# Shaping an antibody interface against RP549

The target was RP549, an uncharacterized protein from Rickettsia prowazekii. Its binding site combined a helical face with neighbouring loops.

Target sequence, possibly one domain of the protein: MKEKNILFFFSFLINYLDNLSKNFCFRDYISFELNLLAETGYKLDLTKCCVSHVTTDLTYVSPKSARALSYKVGKPYRDKLLILPKFLLAKDSEITLEEKKQALTLTNYFFNRYLFHNNRQVKAREEFIEYITNI

Starting antibody Fv: VH: EVQLVQSGAEVKKPGASVKVSCKASGYLLYFYTSHWVRQAPGQGLEWIGGIDLINGYTFYRRKFQGRVTMTADTSTSTVYMELSSLRSEDTAVYYCARSFYLQSYFDYWGQGTLVTVSS VL: DVQVTQSPSSLSASVGDRVTITCRSSESIIDEDLSDELSWYLHKPGKAPQLLIYEDSNRYSGVPDRFSGSGSGTDFTLTISSLQPEDFATYYCQQGDSDPLTFGQGTKVEIK

A model of the two together, with the target as the first chain:
């Protein structure tokens, strides 16, 4: 999908979701963003540590490979890694404000790197993020 | 349109402090590290430090530790650098610049602020 | 601290010349799964620096294709294939792999 087409689609969808904010579910919204990355060829692999292959204590995401890392493997490099928010690994957990920010930081990194080239951000998405996280 | 607009030139005496502002527009400040880089007359570019809003960290080059404070006001989308105990060698043009979170190259820069320290 | 050293410190050239500037890092900055971060900037007096090349060889948006970056590890090169009047400036490399972030000392490109 060409970058220009994804920007129009995302802007339209964000405006539509804003009108439906009374029934908003943050988990569903983040799943939408992750699915959009996957459909455009940039799927995150959050199923196991890309180094040790363990499936437990997944704590970080590599910004270069888009793969999860366990706490043990990632800790020495934590200043260069994205945080993997816990709610993405647990279906029924409550989502804290900090976890919302972590999740949006995660998806925004890959949108910026792969889809929003040259800082061509979608204004509607920026306004929506400010609204739901108060950043 | 992304812009970084800095406060105007300053003239200070040795021992004083200066606070330079950098107003960001066209992007969410939260997702970018804001940096300060200076250039003294006849010298190259020197990184001073930065502020990261995602983790709430400030990073200062060792030679400025104890004399520099970097802050941000997200409500006005403005970052600040305060440099204290000014010396004549602090005379420089001070630039703010941004890098995307976890990236370390500066794609947009402010116009620069001349700070002159003289008796 | 990782130091980056540029060569030459200055050069004189004519419009149309091929110009090559090198940057050597005191430590290797290659990281297969983490960033390999060398960038190049153009700086004219009275103006803000301008990003030319990021992540060693990627041309920033709007930068003419006469500018190219290459190299890895410790040795990096900025090439201007055919120098234009607007290219007379000072050029800086910058490493982004470790704090403190450091710039080369600059290469001044002057008209002959």
């Amino acid at each position: 999908m060409k970058e220009k087409n994804i920007l129009f689609f995302f802007s339209f969808l964000i405006n539509y979701l804003d009108n439906l904010s009374k029934n908003f579910c943050f988990r569903d919204y983040i799943s939408f963003e992750l699915n959009l990355l996957a459909e455009t060829g940039y799927k995150l692999d959050l199923t196991k540590c890309c180094v040790s292959h363990v499936t437990t204590d997944l704590t970080y995401v590599s910004p270069k490979s888009a793969r999860a890392l366990s706490y043990k493997v990632g800790k020495p490099y934590r200043d260069k890694l994205l945080i993997l928010p816990k709610f993405l690994l647990a279906k029924d957990s409550e989502i804290t404000l900090e976890e919302k920010k972590q999740a949006l930081t995660l998806t925004n990194y890959f949108f910026n790197r792969y889809l929003f080239h040259n800082n061509r951000q979608v204004k509607a998405r920026e306004e929506f993020i400010e609204y739901i996280t108060n950043i | 349109e992304v812009q970084l607009v800095q406060s105007g030139a300053e003239v200070k005496k040795p021992g004083a402090s200066v606070k330079v502002s950098c107003k960001a527009s066209g992007y969410l400040l939260y997702f970018y590290t804001s940096h300060w880089v200076r250039q003294a007359p006849g010298q190259g570019l020197e990184w001073i430090g930065g502020i990261d809003l995602i983790n709430g960290y400030t990073f200062y080059r060792r030679k400025f530790q104890g004399r520099v404070t970097m802050t941000a006001d997200t409500s006005t989308s403005t970052v600040y650098m305060e440099l204290s105990s000014l010396r004549s060698e602090d005379t420089a043009v001070y630039y703010c610049a941004r890098s995307f979170y976890l990236q370390s190259y500066f794609d947009y820069w402010g116009q620069g602020t001349l700070v002159t320290v003289s008796s | 601290d990782v130091q980056v050293t540029q060569s030459p410190s200055s050069l004189s050239a004519s419009v149309g010349d091929r110009v090559t500037i090198t940057c050597r890092s005191s430590e290797s900055i290659i990281d297969e799964d983490l960033s390999d971060e060398l960038s190049w900037y153009l700086h004219k007096p009275g103006k803000a620096p301008q990003l030319l090349i990021y992540e060693d060889s990627n041309r920033y948006s709007g930068v003419p294709d006469r500018f190219s970056g290459s190299g890895s590890g410790t040795d990096f090169t900025l090439t201007i294939s055919s120098l234009q009047p607007e290219d007379f400036a000072t050029y800086y490399c910058q490493q982004g792999d470790s704090d403190p972030l450091t710039f080369g000392q600059g290469t001044k490109v002057e008209i002959k």

Numbering is sequential along each chain. All structures and outcomes were computed, so experiments might show different effects on binding.

## CDR-H3 and the surrounding loops

The first mutant combined heavy-chain Phe100→Thr and light-chain Leu34→Ile. The phenylalanine had rested against target Asn108, Tyr109 and Asn112, the leucine against target Tyr77 and Lys80. The pair was predicted to be severely damaging, leaving the starting design as the incumbent, the best so far. No reliable binding arrangement emerged; perhaps threonine was too small and polar for that surface.

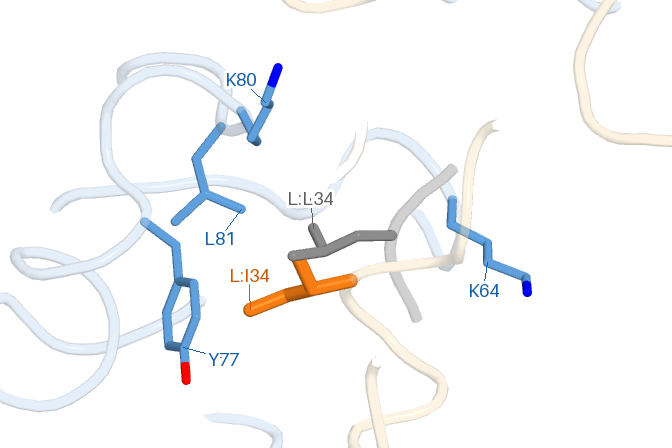
Light-chain Leu34→Ile near target Tyr77 and Lys80, with the old side chain gray, the new orange and target residues blue. The close-ups each come from a single predicted structure, whose polar contacts are dashed; some don't hold up in repeat predictions, and the text doesn't count them.

Next came heavy-chain Tyr108→Ser with light-chain Glu55→Asp and Ser61→Thr. The originals had, respectively, grazed target Asn119, formed a salt bridge with Arg113 and hydrogen-bonded to Asn118. This set was predicted to be highly damaging. The complex could not be modelled confidently, though a shorter acid might have struggled to reach the arginine.

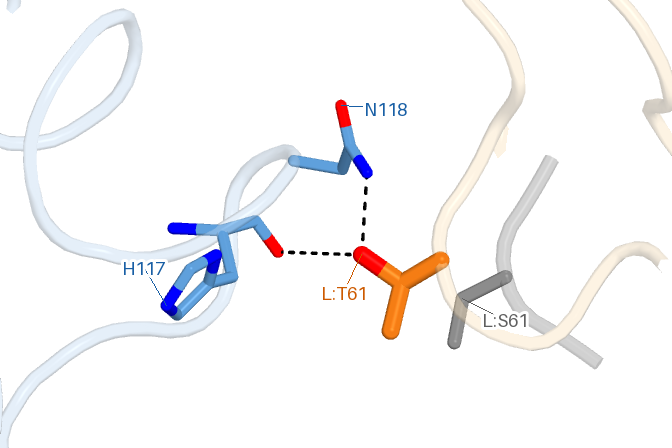
Light-chain Ser61→Thr beside target His117 and Asn118.

Heavy-chain Arg98→Leu replaced a hydrogen-bond partner of target Asn119, while light-chain Leu34→Tyr enlarged the residue against target Tyr77 and Lys80. The predicted effect was very damaging. Placement was uncertain, so neither a lost bond nor crowding could be established as the cause.

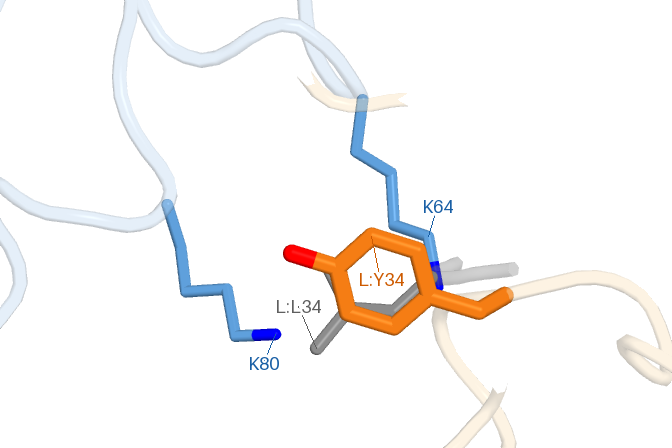
Light-chain Leu34→Tyr near target Lys64 and Lys80, with the old binder overlaid on the new pose.

Heavy-chain Phe31→Thr and Tyr101→Phe altered two rings. The first had touched target Thr105, Asn108, Ile129 and Ile135, the second Leu82 and Thr105. Together they were predicted to be severely damaging. No dependable structure resulted, but losing a ring from a largely hydrophobic patch was a plausible cost.

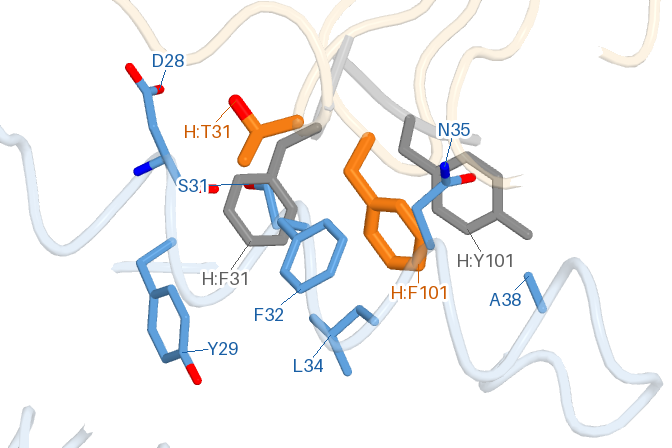
Heavy-chain Phe31→Thr and Tyr101→Phe near target Tyr29, Phe32 and Asn35, with the old binder overlaid on the new pose.

Heavy-chain Arg98→Ser and light-chain Ser61→Asp replaced hydrogen-bond partners of target Asn119 and Asn118, respectively. This mutant was predicted to be damaging. Both bonds disappeared, and new ones elsewhere, to target Glu126 and Arg120, apparently did not compensate.

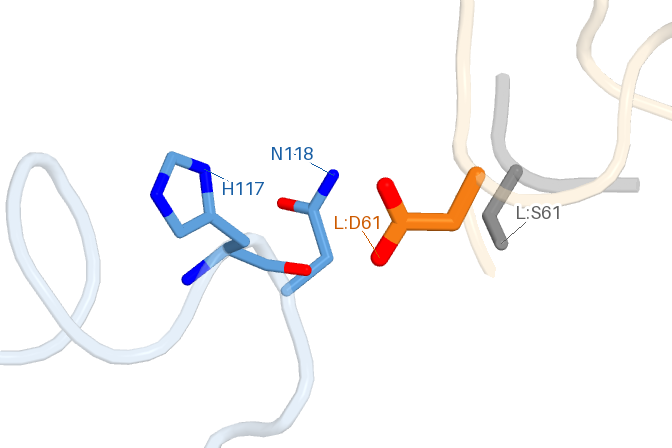
Light-chain Ser61→Asp beside target His117 and Asn118.

Heavy-chain Tyr32→Gln changed a residue skimming target Asn112, Asn119 and Gln121, and light-chain Leu34→Gln revisited the contact with target Tyr77 and Lys80. The pair was predicted to be tolerated, with no clear gain, so the incumbent stayed. Neither glutamine held a steady contact, suggesting that the old contacts were dispensable or offset by new ones elsewhere.

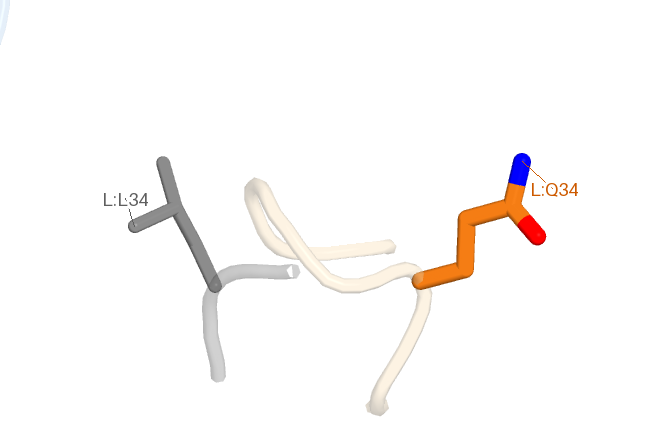
Light-chain Leu34→Gln, with the old binder overlaid on the new pose and no target residue close enough to draw.

## CDR-H2, CDR-L1 and the helical face

Heavy-chain Asn55→Arg came with light-chain Glu32→Phe. The asparagine had lacked a steady partner, and the glutamate had only brushed target Lys64. Predicted to be advantageous, this mutant became the incumbent. The arginine formed a salt bridge with target Asp79 and hydrogen-bonded to the backbone of Arg78, Asp79 and Leu81. The phenylalanine settled against target Val51, Leu69 and Tyr77. Charge pairing, hydrophobic burial or both could explain the gain.

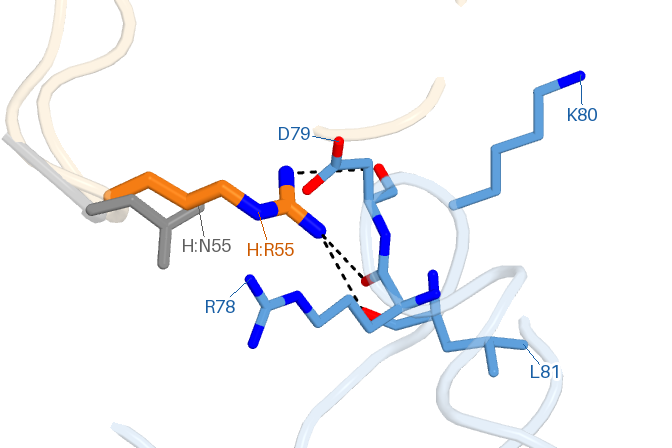
Heavy-chain Asn55→Arg with target Arg78, Asp79, Lys80 and Leu81.

Heavy-chain Leu28→Asn and Phe31→Tyr followed. The leucine had lain along target Glu126, Ile129 and Glu130, adjoining the phenylalanine's patch. The prediction was a damaging effect. Asparagine made only glancing contacts, and tyrosine kept just target Thr105, suggesting that the more polar pair covered this surface poorly.

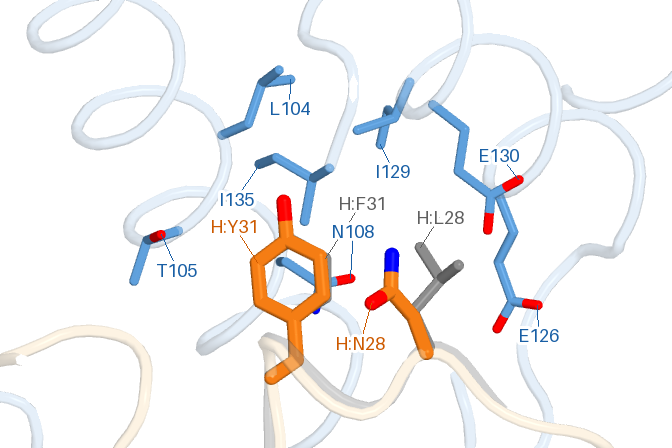
Heavy-chain Leu28→Asn and Phe31→Tyr near target Thr105, Ile129 and Ile135.

Heavy-chain Phe31→Tyr was then paired with heavy-chain Leu102→Pro, whose leucine had nestled among target Pro63, Lys80, Leu81 and Leu82. This combination was predicted to be severely damaging. Both new residues kept most or all of the old contacts, so local packing did not explain it. Proline may have strained the loop, and heavy-chain Arg55 lost bonds to the target backbone.

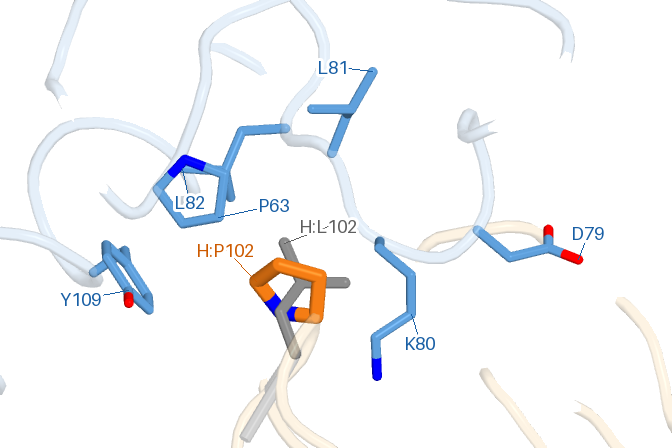
Heavy-chain Leu102→Pro among target Pro63, Lys80, Leu81 and Leu82.

Heavy-chain Ile54→Thr altered a marginal contact with target Thr105, while light-chain Phe32→Trp enlarged the ring against target Val51, Leu69 and Tyr77. These changes were predicted to be damaging. Tryptophan additionally reached target Ser62 and Leu81, but light-chain Asp31 lost its salt bridge to target Lys80. The extra bulk may have displaced neighbouring contacts.

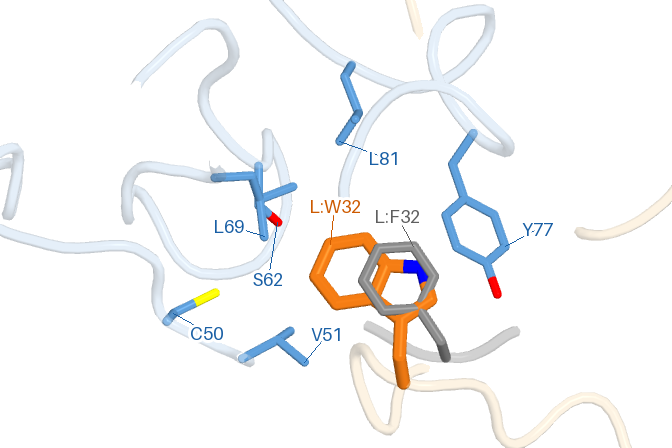
Light-chain Phe32→Trp among target Val51, Leu69 and Tyr77.

Another mutant joined heavy-chain Leu28→Asn, Phe31→Tyr and Phe100→Leu, whose original side chains had covered the helical face around target Ile129, Thr105 and Tyr109. It was predicted to be damaging. The new leucine touched target Tyr109, Asn112 and Arg113, but neither of the other replacements held target Ile129, again suggesting lost hydrophobic packing.

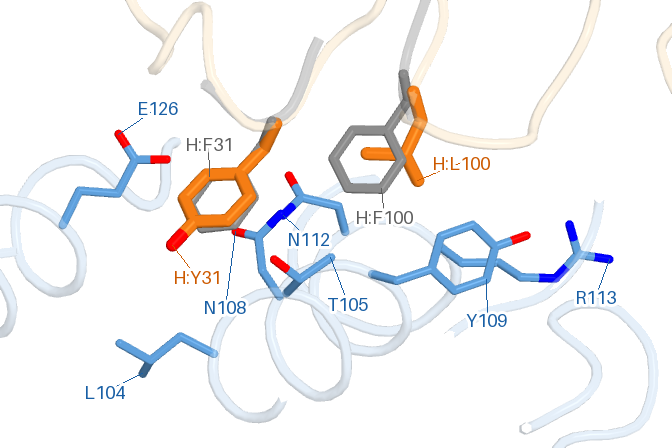
Heavy-chain Phe31→Tyr and Phe100→Leu near target Thr105, Asn108 and Tyr109.

Heavy-chain Phe31→His accompanied light-chain Phe32→Val and Asp97→Gln. The rings had covered patches around target Ile129 and Tyr77, and the aspartate had made a backbone hydrogen bond with target Lys80. A damaging effect was predicted. That bond survived, but histidine made little contact and valine kept only target Tyr77, so reduced burial was a likely cause.

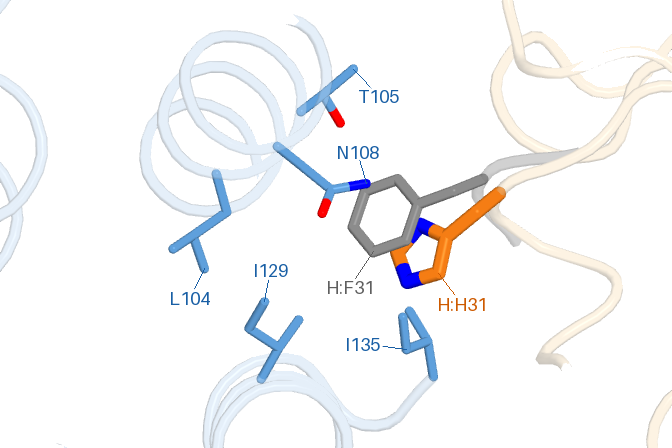
Heavy-chain Phe31→His near target Asn108, Ile129 and Ile135.

## The CDR3 loops and their neighbours

Heavy-chain Tyr101→His, Leu102→Asn and Gln103→Val changed consecutive residues. The first two had shared target Leu82, while the glutamine had grazed target Tyr109 and Arg113. The trio was predicted to be highly damaging. Histidine lost target Leu82, and asparagine lost Pro63 and Leu81, probably because polar replacements suited these nonpolar residues poorly.

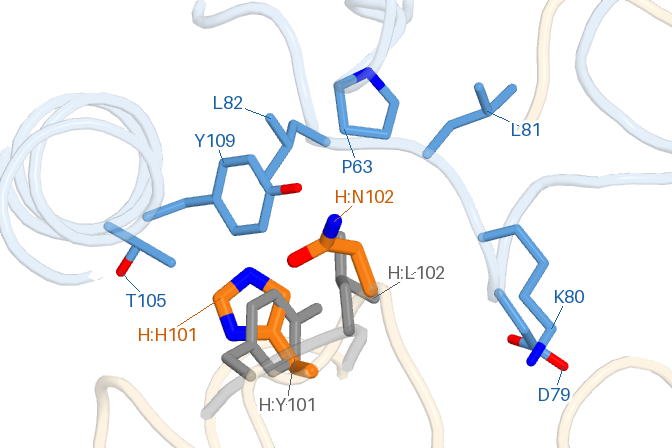
Heavy-chain Tyr101→His and Leu102→Asn near target Pro63, Leu81, Leu82 and Thr105.

Heavy-chain Phe100→Leu was combined with light-chain Asp33→Glu. The ring had touched target Asn108, Tyr109 and Asn112, and the aspartate had hydrogen-bonded to target Ser62 and Ser65. The pair was predicted to be advantageous and joined the incumbent. Leucine retained target Tyr109 and Asn112, suggesting that a ring was unnecessary there. The longer glutamate kept the bond to target Ser62 and lay against Lys64. Neither change was tested alone.

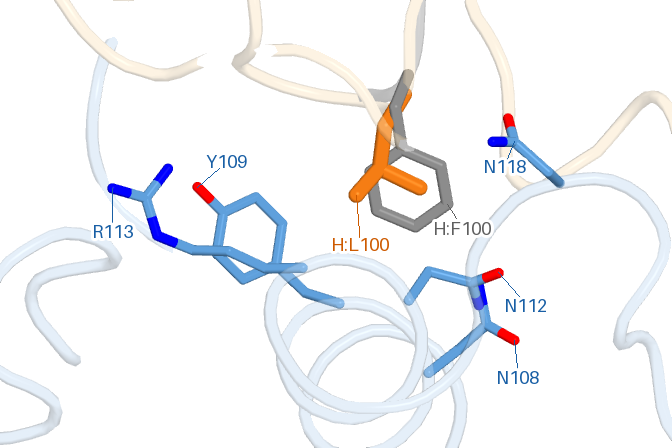
Heavy-chain Phe100→Leu beside target Asn108, Tyr109 and Asn112.

Heavy-chain Asp52→Ser and Ser104→Arg, at positions without steady target contacts, came with light-chain Asp97→Glu. That aspartate had held target Lys80 through a salt bridge and a backbone hydrogen bond. An advantageous effect was predicted, and all three were carried forward. Glutamate kept only the salt bridge, and the other two still lacked steady partners, so direct contacts did not explain the gain. It may have been indirect, since heavy-chain Tyr108 and light-chain Tyr60 gained contacts with target Asn119.

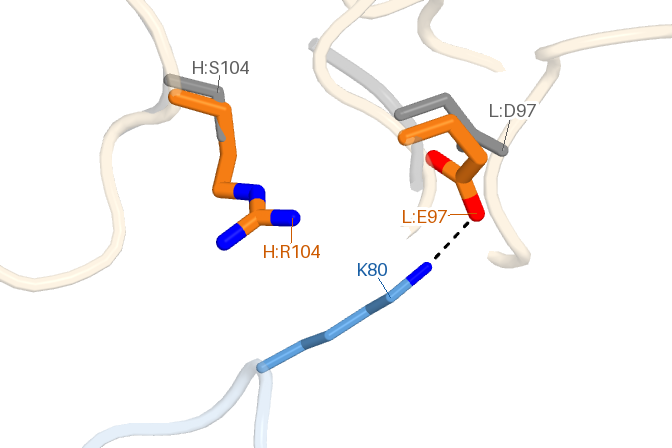
Light-chain Asp97→Glu and heavy-chain Ser104→Arg with target Lys80.

Heavy-chain Phe31→Tyr was tried with light-chain Asp99→Leu. The ring had touched target Leu104, Thr105, Asn108, Ile129 and Ile135, whereas the aspartate had no steady partner. The changes were predicted to be tolerated but neutral, and were not kept. Tyrosine preserved the ring's contacts while leucine remained unengaged, suggesting that the earlier losses involving this tyrosine owed more to its companion changes.

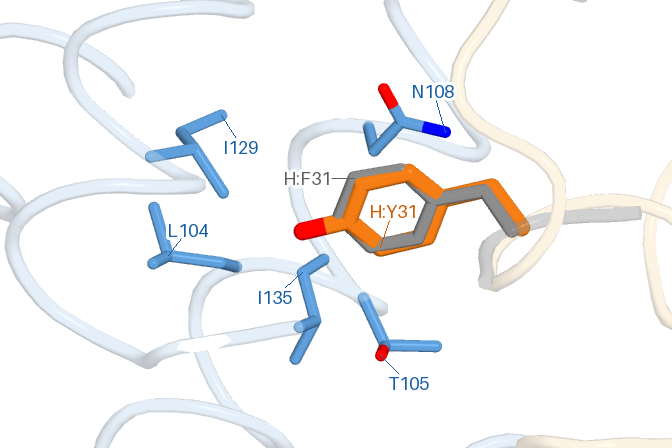
Heavy-chain Phe31→Tyr among target Leu104, Thr105, Asn108, Ile129 and Ile135.

## The whole interface

The best design carried heavy-chain Asp52→Ser, Asn55→Arg, Phe100→Leu and Ser104→Arg, plus light-chain Glu32→Phe, Asp33→Glu and Asp97→Glu. Together they were predicted to be strongly advantageous over the start, with a confidently modelled interface.

Final sequence: VH: EVQLVQSGAEVKKPGASVKVSCKASGYLLYFYTSHWVRQAPGQGLEWIGGISLIRGYTFYRRKFQGRVTMTADTSTSTVYMELSSLRSEDTAVYYCARSLYLQRYFDYWGQGTLVTVSS VL: DVQVTQSPSSLSASVGDRVTITCRSSESIIDFELSDELSWYLHKPGKAPQLLIYEDSNRYSGVPDRFSGSGSGTDFTLTISSLQPEDFATYYCQQGESDPLTFGQGTKVEIK

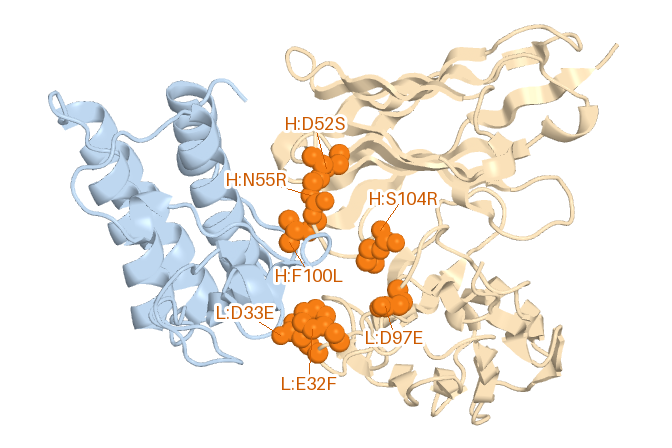
The final complex, with the target pale blue, the binder pale orange and changed side chains as orange spheres.

The predictions favored hydrophobic coverage by the heavy chain: Leu28 and phenylalanine or tyrosine at 31 around target Ile129, leucine at 100 against target Tyr109, and Tyr101 and Leu102 over target Leu82. At light-chain 32, near target Tyr77, designs with phenylalanine fared better than those with valine or tryptophan.

Around this core, they favored complementary charges: heavy-chain Arg55 for target Asp79, and light-chain acids at 31, 37, 55 and 97 for target Lys64, Arg113 and Lys80. Hydrogen bonds completed the interface, notably from heavy-chain Arg98 to target Asn119 and from light-chain Glu33 and Ser61 to target Ser62 and Asn118.

Although every change was judged in combination, the predictions argued against small or polar replacements in the hydrophobic core, proline at heavy-chain 102, and stripping the target's Asn118 and Asn119 of their hydrogen-bond partners.